The target is a MoaD/ThiS family protein from Nitrososphaerota, and the chain used here may be one domain of it. Proteins of this family are small and ubiquitin-like, with a Gly-Gly tail that carries sulfur.

Target sequence: MRVSLRFIPGSAAKLLGFSSLEVLDLPDRSSYGSLVKLLDERFKASSGSSGESILDHFMLLIGGEPILKKLDQEIDPREEVKVIMLALGG

The binder is a minibinder of four helices, rich in lysine and glutamate.

Starting design: SEEEYIPISDETFEELVEALEEFVASVKGTKEEISNQKEKLLKYLRGYSKKQVKKLLKAIMKRIRKRKGLSEEKKKRALELLDEIEKEI

How does the starting design sit on the target? The model cannot say with confidence, so no contact of its side chains can be described at the outset. Poses and outcomes alike are computed: each mutation is judged by comparing the interface scores a structure prediction model gives with and without it, and nothing here is measured. Each candidate is compared with the parent sequence, meaning the best design so far.

## Leucine in place of Glu22

Should leucine in place of Glu22 go into the affinity-maturation round?

No; the mutation is predicted to undermine binding, and the parent sequence stays as it is. Residue 22 lies on the binder's first helix. Neither the glutamate nor the leucine appears in a confident pose, so the contacts cannot explain the loss. All that is certain is that a charged side chain gives way to a greasy one.

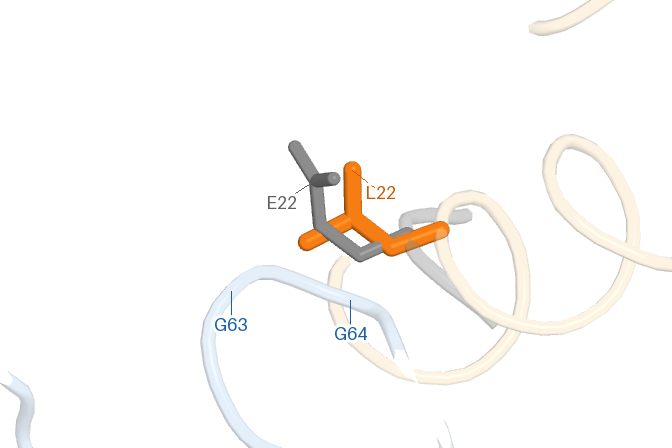
Leucine in place of Glu22 on the binder (new side chain orange, old one gray), near Gly63 and Gly64 of the target (blue). Only one of the repeated predictions is pictured each time, with dashes for its possible hydrogen bonds; only those that persist from model to model count as bonds in the text.

## Phenylalanine in place of Tyr44

Would phenylalanine in place of Tyr44 be a gain or a loss for binding to the target?

Neither one, by the model's estimate, so the parent sequence is kept. Tyr44 is on the second helix, and its own contacts are unknown for want of a confident pose. Phe44 does settle into one, against the target's Met59, Ile84 and Leu86. The two residues differ only by a hydroxyl, and the likely reading is that this hydroxyl matters little in this setting.

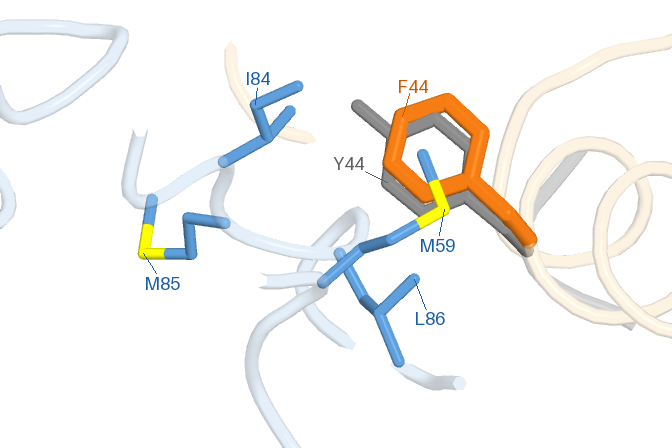
Phenylalanine in place of Tyr44, with the target's Met59, Ile84, Met85 and Leu86, and the old binder laid onto the new pose.

## Aspartate in place of Glu22, with tyrosine in place of Lys40

Would you keep the variant that carries both mutations or drop it?

Keep it; binding is predicted to improve, and this candidate becomes the parent sequence. The pose is now confident. Asp22, on the first helix, only grazes the target's Gly63, Gly64 and Lys82. Tyr40, on the second helix, lies against Met59, Pro66 and Leu68. An aromatic ring plausibly suits that greasy patch better than a charged lysine does, but the mutations arrive together, so neither can claim the gain.

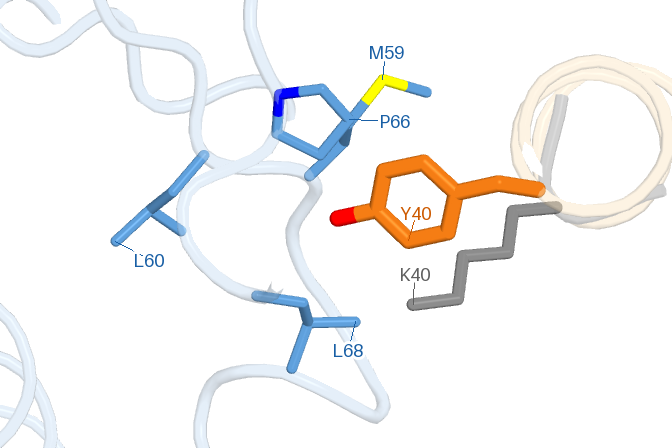
Tyrosine in place of Lys40, with the target's Met59, Leu60, Pro66 and Leu68, and the old binder laid onto the new pose.

## Aspartate in place of Thr12

Can you please tell me, is the variant with aspartate in place of Thr12 better, worse, or the same as the running best for binding the target?

Worse, according to the prediction, and the parent sequence is unchanged. Thr12, on the first helix, rests on the target's Pro9. Asp12 still does, and its side chain adds a hydrogen bond to the backbone of Gly10. Elsewhere, Tyr40 loses its contact with Leu68. The local change looks favorable, so the contacts at this position do not explain the result.

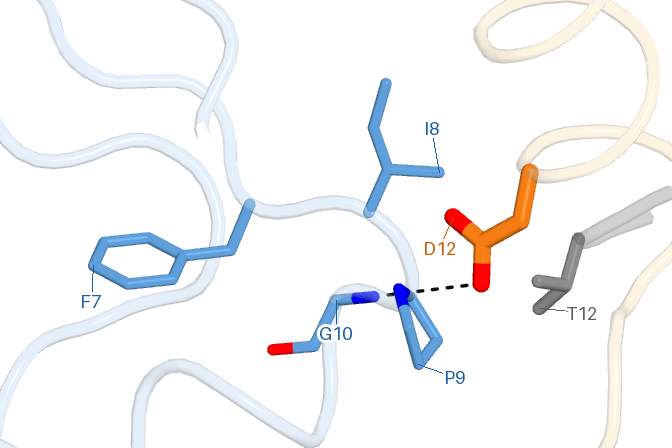
Aspartate in place of Thr12, with the target's Phe7, Ile8, Pro9 and Gly10.

## Arginine in place of Glu4

True or false: arginine in place of Glu4 strengthens binding to the target.

False; predicted binding is essentially unchanged, and the parent sequence stays. Residue 4 is in the loop before the first helix. The glutamate skims the target's tail at Gly89 and Gly90; the arginine skims Leu88 and Gly89. Even a reversal of charge seems to count for little where contact is so slight.

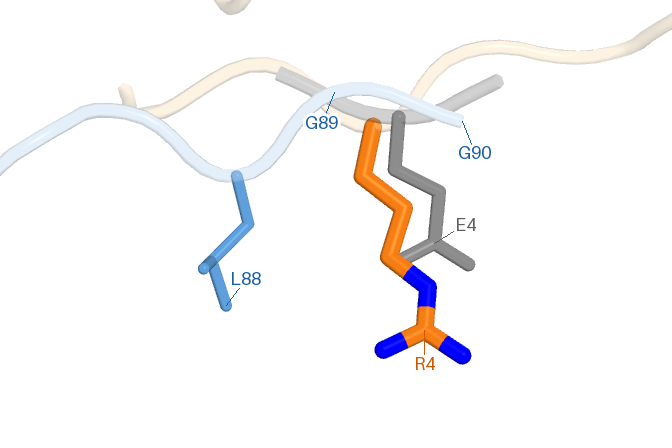
Arginine in place of Glu4, with the target's Leu88, Gly89 and Gly90.

## Leucine in place of Phe23

Should leucine in place of Phe23 go into the affinity-maturation round?

No; it is predicted to undermine binding, so the parent sequence keeps its phenylalanine. Phe23, on the first helix, presses against the target's Leu61 and Pro66, and Leu23 reaches the same residues. Away from the mutation, Ile6 loses Met85 and Tyr40 loses Leu68. A likely reason is size: leucine is smaller, lacks the flat ring, and probably fills this spot less well.

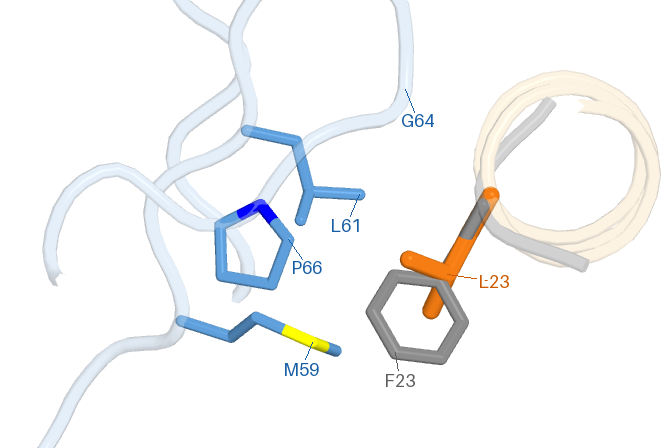
Leucine in place of Phe23, with the target's Met59, Leu61, Gly64 and Pro66.

## Leucine in place of Glu15, with isoleucine in place of Tyr44

Would this pair of mutations be a gain or a loss for binding to the target?

A gain, and a large one in the model's estimate; the candidate becomes the parent sequence. On the first helix, Glu15 touches the target's Ile8, while Leu15 covers both Arg6 and Ile8. On the second, the side chain of Tyr44 hydrogen-bonds to the backbone of Leu55, Phe58 and Met59 and lies on Phe58, Met59 and Leu86. Ile44 gives up those hydrogen bonds and nestles among Met59, Ile84 and Leu86.

The whole pose shifts. Phe23 gains Met59, Tyr40 trades Pro66 and Leu68 for Leu86, and the backbone of Lys43 pairs with that of Ala87, while Ser26 loses a hydrogen bond to the backbone of Gly64. Greasy side chains facing a greasy surface may be the reason, but the credit cannot be divided between the two.

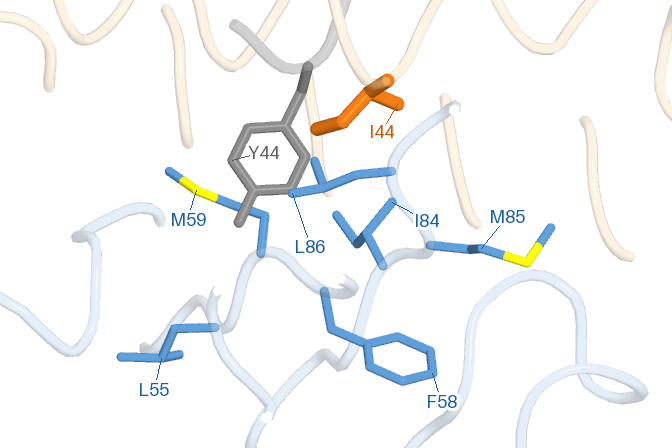
Isoleucine in place of Tyr44, with the target's Leu55, Phe58, Met59, Ile84, Met85 and Leu86.

## Phenylalanine in place of Thr12

Would you keep the variant with phenylalanine in place of Thr12 or drop it?

Drop it; binding is predicted to suffer badly, and the parent sequence stands. Thr12 rests on the target's Pro9; Phe12 covers Ile8 as well, and Ser26 regains its hydrogen bond to the backbone of Gly64. On contacts alone this should look attractive, so they do not explain the loss. The ring may simply be too bulky here.

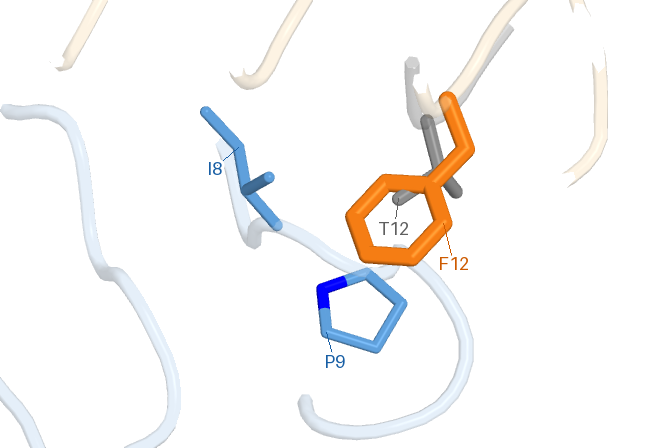
Phenylalanine in place of Thr12, with the target's Ile8 and Pro9.

## Leucine in place of Ile44, with tyrosine in place of Gly47

Can you please tell me, is this double variant better, worse, or the same as the running best for binding the target?

Worse, and by a wide margin in the prediction, so the parent sequence is retained. Both positions are on the second helix. Ile44 sits on the target's Met59, Ile84 and Leu86; Leu44 swaps Ile84 for Phe58. Gly47 merely brushes Ala87, whereas Tyr47 lies on Leu86 and Ala87.

The pose shifts again: Tyr40 exchanges Leu86 for Pro66, Ile6 loses Met85, and the backbone pairing of Lys43 with Ala87 disappears. A large side chain in place of glycine may force the helix to move, though the two mutations are not tested apart.

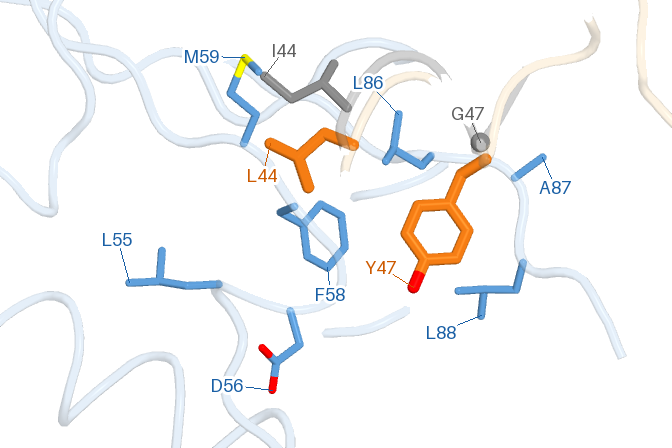
Leucine in place of Ile44 and tyrosine in place of Gly47, with the target's Leu55, Asp56, Phe58, Met59, Leu86, Ala87 and Leu88, and the old binder laid onto the new pose.

## Aspartate in place of Thr12, in the current parent sequence

True or false: aspartate in place of Thr12 strengthens binding to the target, now that Leu15 and Ile44 are present.

True, binding is predicted to improve, and the candidate becomes the parent sequence. As before, Asp12 keeps the contact with the target's Pro9 and its side chain hydrogen-bonds to the backbone of Gly10. This time Ile6 and Ile8 also settle on Pro9 and Leu16 reaches Ile84, while Ala19 loses Lys82 and Tyr40 loses Leu86. The same mutation was predicted to hurt in the earlier parent sequence, so its value seems to depend on the surrounding pose.

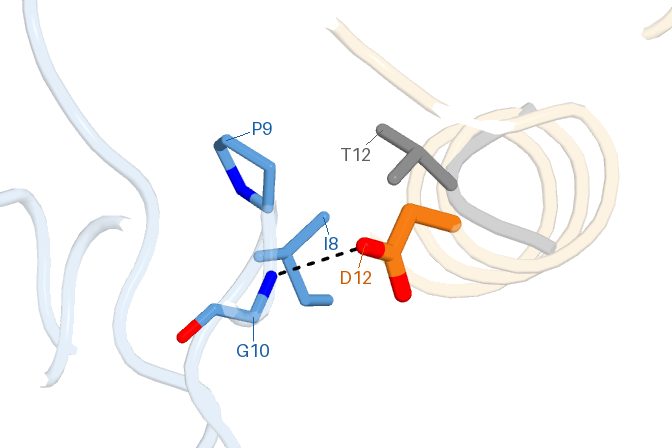
Aspartate in place of Thr12, with the target's Ile8, Pro9 and Gly10.

## Threonine in place of Ser26, with valine in place of Ile89

Should this pair of mutations go into the affinity-maturation round?

Optional; predicted binding seems unaffected, and the parent sequence is kept. Ser26, near the end of the first helix, uses its side chain to hydrogen-bond to the backbone of the target's Gly64. Thr26 has a hydroxyl too and keeps that bond, with some added packing on the same glycine. Residue 89, at the binder's far end, has no steady contact with the target in either form.

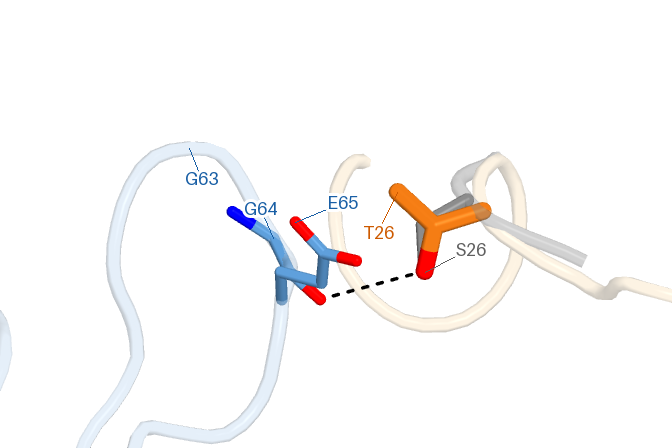
Threonine in place of Ser26, with the target's Gly63, Gly64 and Glu65.

## Threonine in place of Ser26, with asparagine in place of Gly47

Would this pair of mutations be a gain or a loss for binding to the target?

Neither one, the model suggests, so the parent sequence does not change. Thr26 again holds the backbone of Gly64. Asn47 does more than the glycine, which only brushes Ala87: its side chain hydrogen-bonds to the backbone of Met85, and it packs on Ala87. Meanwhile Ile8 loses Pro9 and Leu16 loses Ile84, though Ala19 regains Lys82. The new contacts may be offset by those lost.

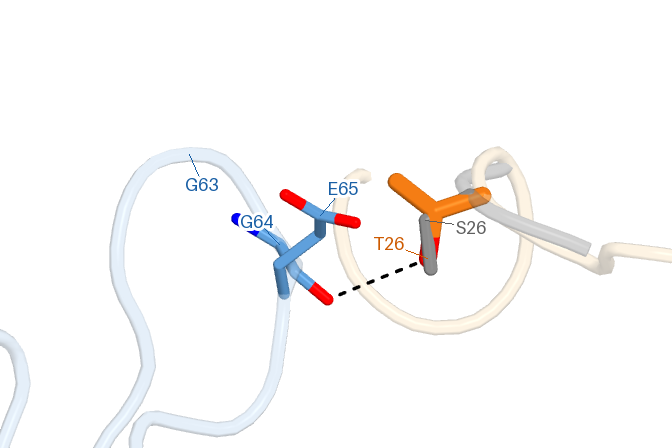
Threonine in place of Ser26, with the target's Gly63, Gly64 and Glu65, in the variant that also carries asparagine in place of Gly47.

## Phenylalanine in place of Tyr48

Would you keep the variant with phenylalanine in place of Tyr48 or drop it?

Drop it; binding is predicted to suffer, and the parent sequence keeps its tyrosine. Tyr48, in the loop after the second helix, just reaches the target's Pro9. Phe48 has no steady contact, and Ile8 lets go of Pro9 as well. Only a hydroxyl is removed, so that polar group probably helps at this edge, although the contacts do not show how.

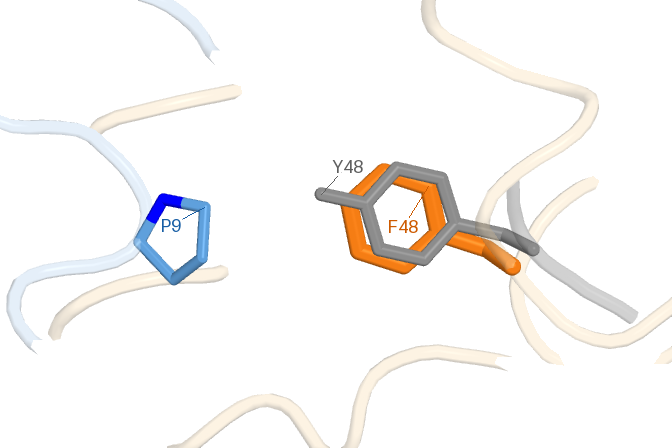
Phenylalanine in place of Tyr48, with the target's Pro9.

## Proline in place of Lys50, with arginine in place of Lys87

Can you please tell me, is this double variant better, worse, or the same as the running best for binding the target?

The same, as far as the model can tell, and the parent sequence remains. Residue 50 is on the third helix and residue 87 on the fourth. Neither touches the target steadily before or after, which fits the flat result.

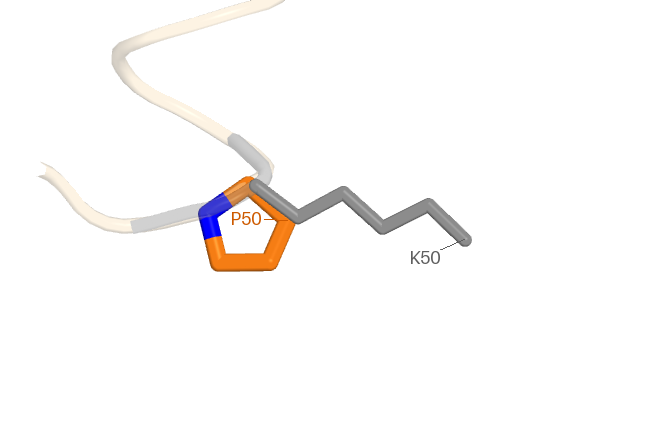
Proline in place of Lys50, with no target residue close enough to be drawn.

## Arginine in place of Lys43

True or false: arginine in place of Lys43 strengthens binding to the target.

False; binding is essentially unchanged in the prediction, and the parent sequence stays. The important contact of residue 43, on the second helix, is a backbone pairing with the target's Ala87, and it survives. Arg43 also packs on Leu86. Since both side chains are long and positively charged, a small effect is unsurprising.

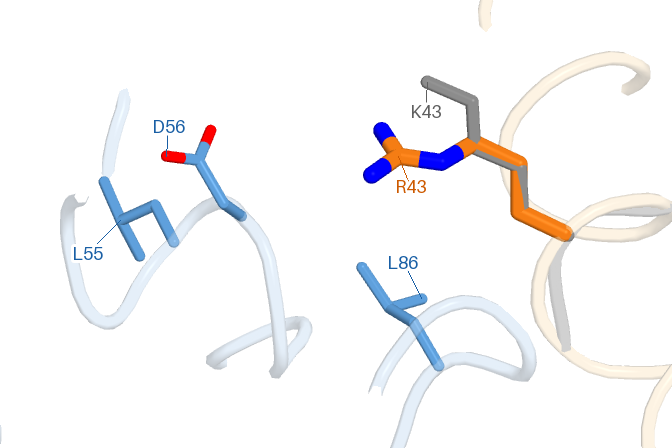
Arginine in place of Lys43, with the target's Leu55, Asp56 and Leu86.

## Threonine in place of Ser26, with arginine in place of Gln37

Should this pair of mutations go into the affinity-maturation round?

Optional; binding seems unaffected in the model, and the parent sequence is not replaced. Thr26 keeps the hydrogen bond to the backbone of Gly64. Gln37, on the second helix, has no steady contact, while Arg37 forms a salt bridge with the target's Glu65. Opposite charges attract, but a salt bridge at an exposed edge may add little overall.

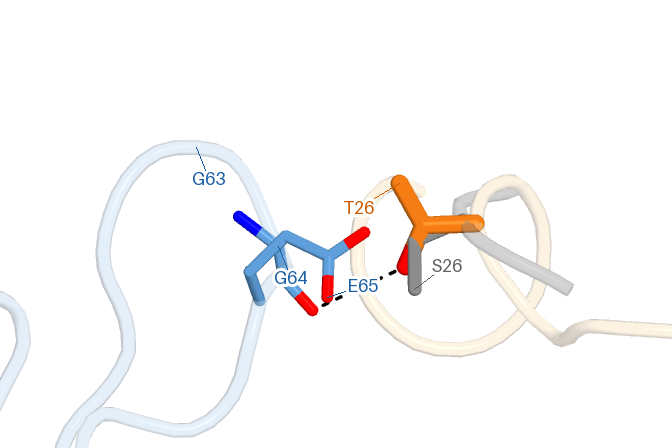
Threonine in place of Ser26, with the target's Gly63, Gly64 and Glu65, in the variant that also carries arginine in place of Gln37.

## The best design and what the target wants

The best design overall is the one that gained aspartate in place of Thr12 on its second appearance. It carries Asp12, Leu15, Asp22, Tyr40 and Ile44, and is predicted to bind far better than the starting design, in a confident pose.

Final design: SEEEYIPISDEDFELLVEALEDFVASVKGTKEEISNQKEYLLKILRGYSKKQVKKLLKAIMKRIRKRKGLSEEKKKRALELLDEIEKEI

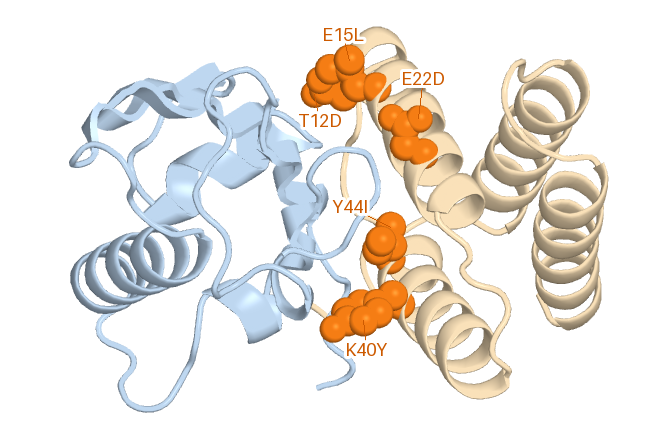
The whole final complex, with the target in pale blue, the binder in pale orange, and the side chains that differ from the start as orange spheres.

What does this target want from a binder? The predictions favor a greasy core on the first two helices and the loop before them. Ile6, Ile8, Leu15 and Leu16 cover the target's Arg6, Ile8, Pro9, Ile84 and Met85, while Phe23, Tyr40 and Ile44 cover Met59, Leu61, Pro66, Ile84 and Leu86. Position 23 favors the full aromatic ring over leucine. Leucine at 15 and isoleucine at 44 look favorable, but only as a pair.

Around that core, polar groups meet exposed backbone and charge. Position 26 needs a small side chain with a hydroxyl, and serine and threonine serve equally. Glu33 pairs with the target's Lys69, and the backbone of Lys43 pairs with Ala87. Position 12 favors aspartate, though only once Leu15 and Ile44 are in place.

What is best avoided? The predictions disfavor a bulky ring at position 12, leucine at position 22, and loss of the hydroxyl at Tyr48. Leucine at 44 together with tyrosine at 47 also fares badly, with the blame unresolved. Changes at the rim or off the interface, such as those at positions 4, 50 and 87, are expected to matter little.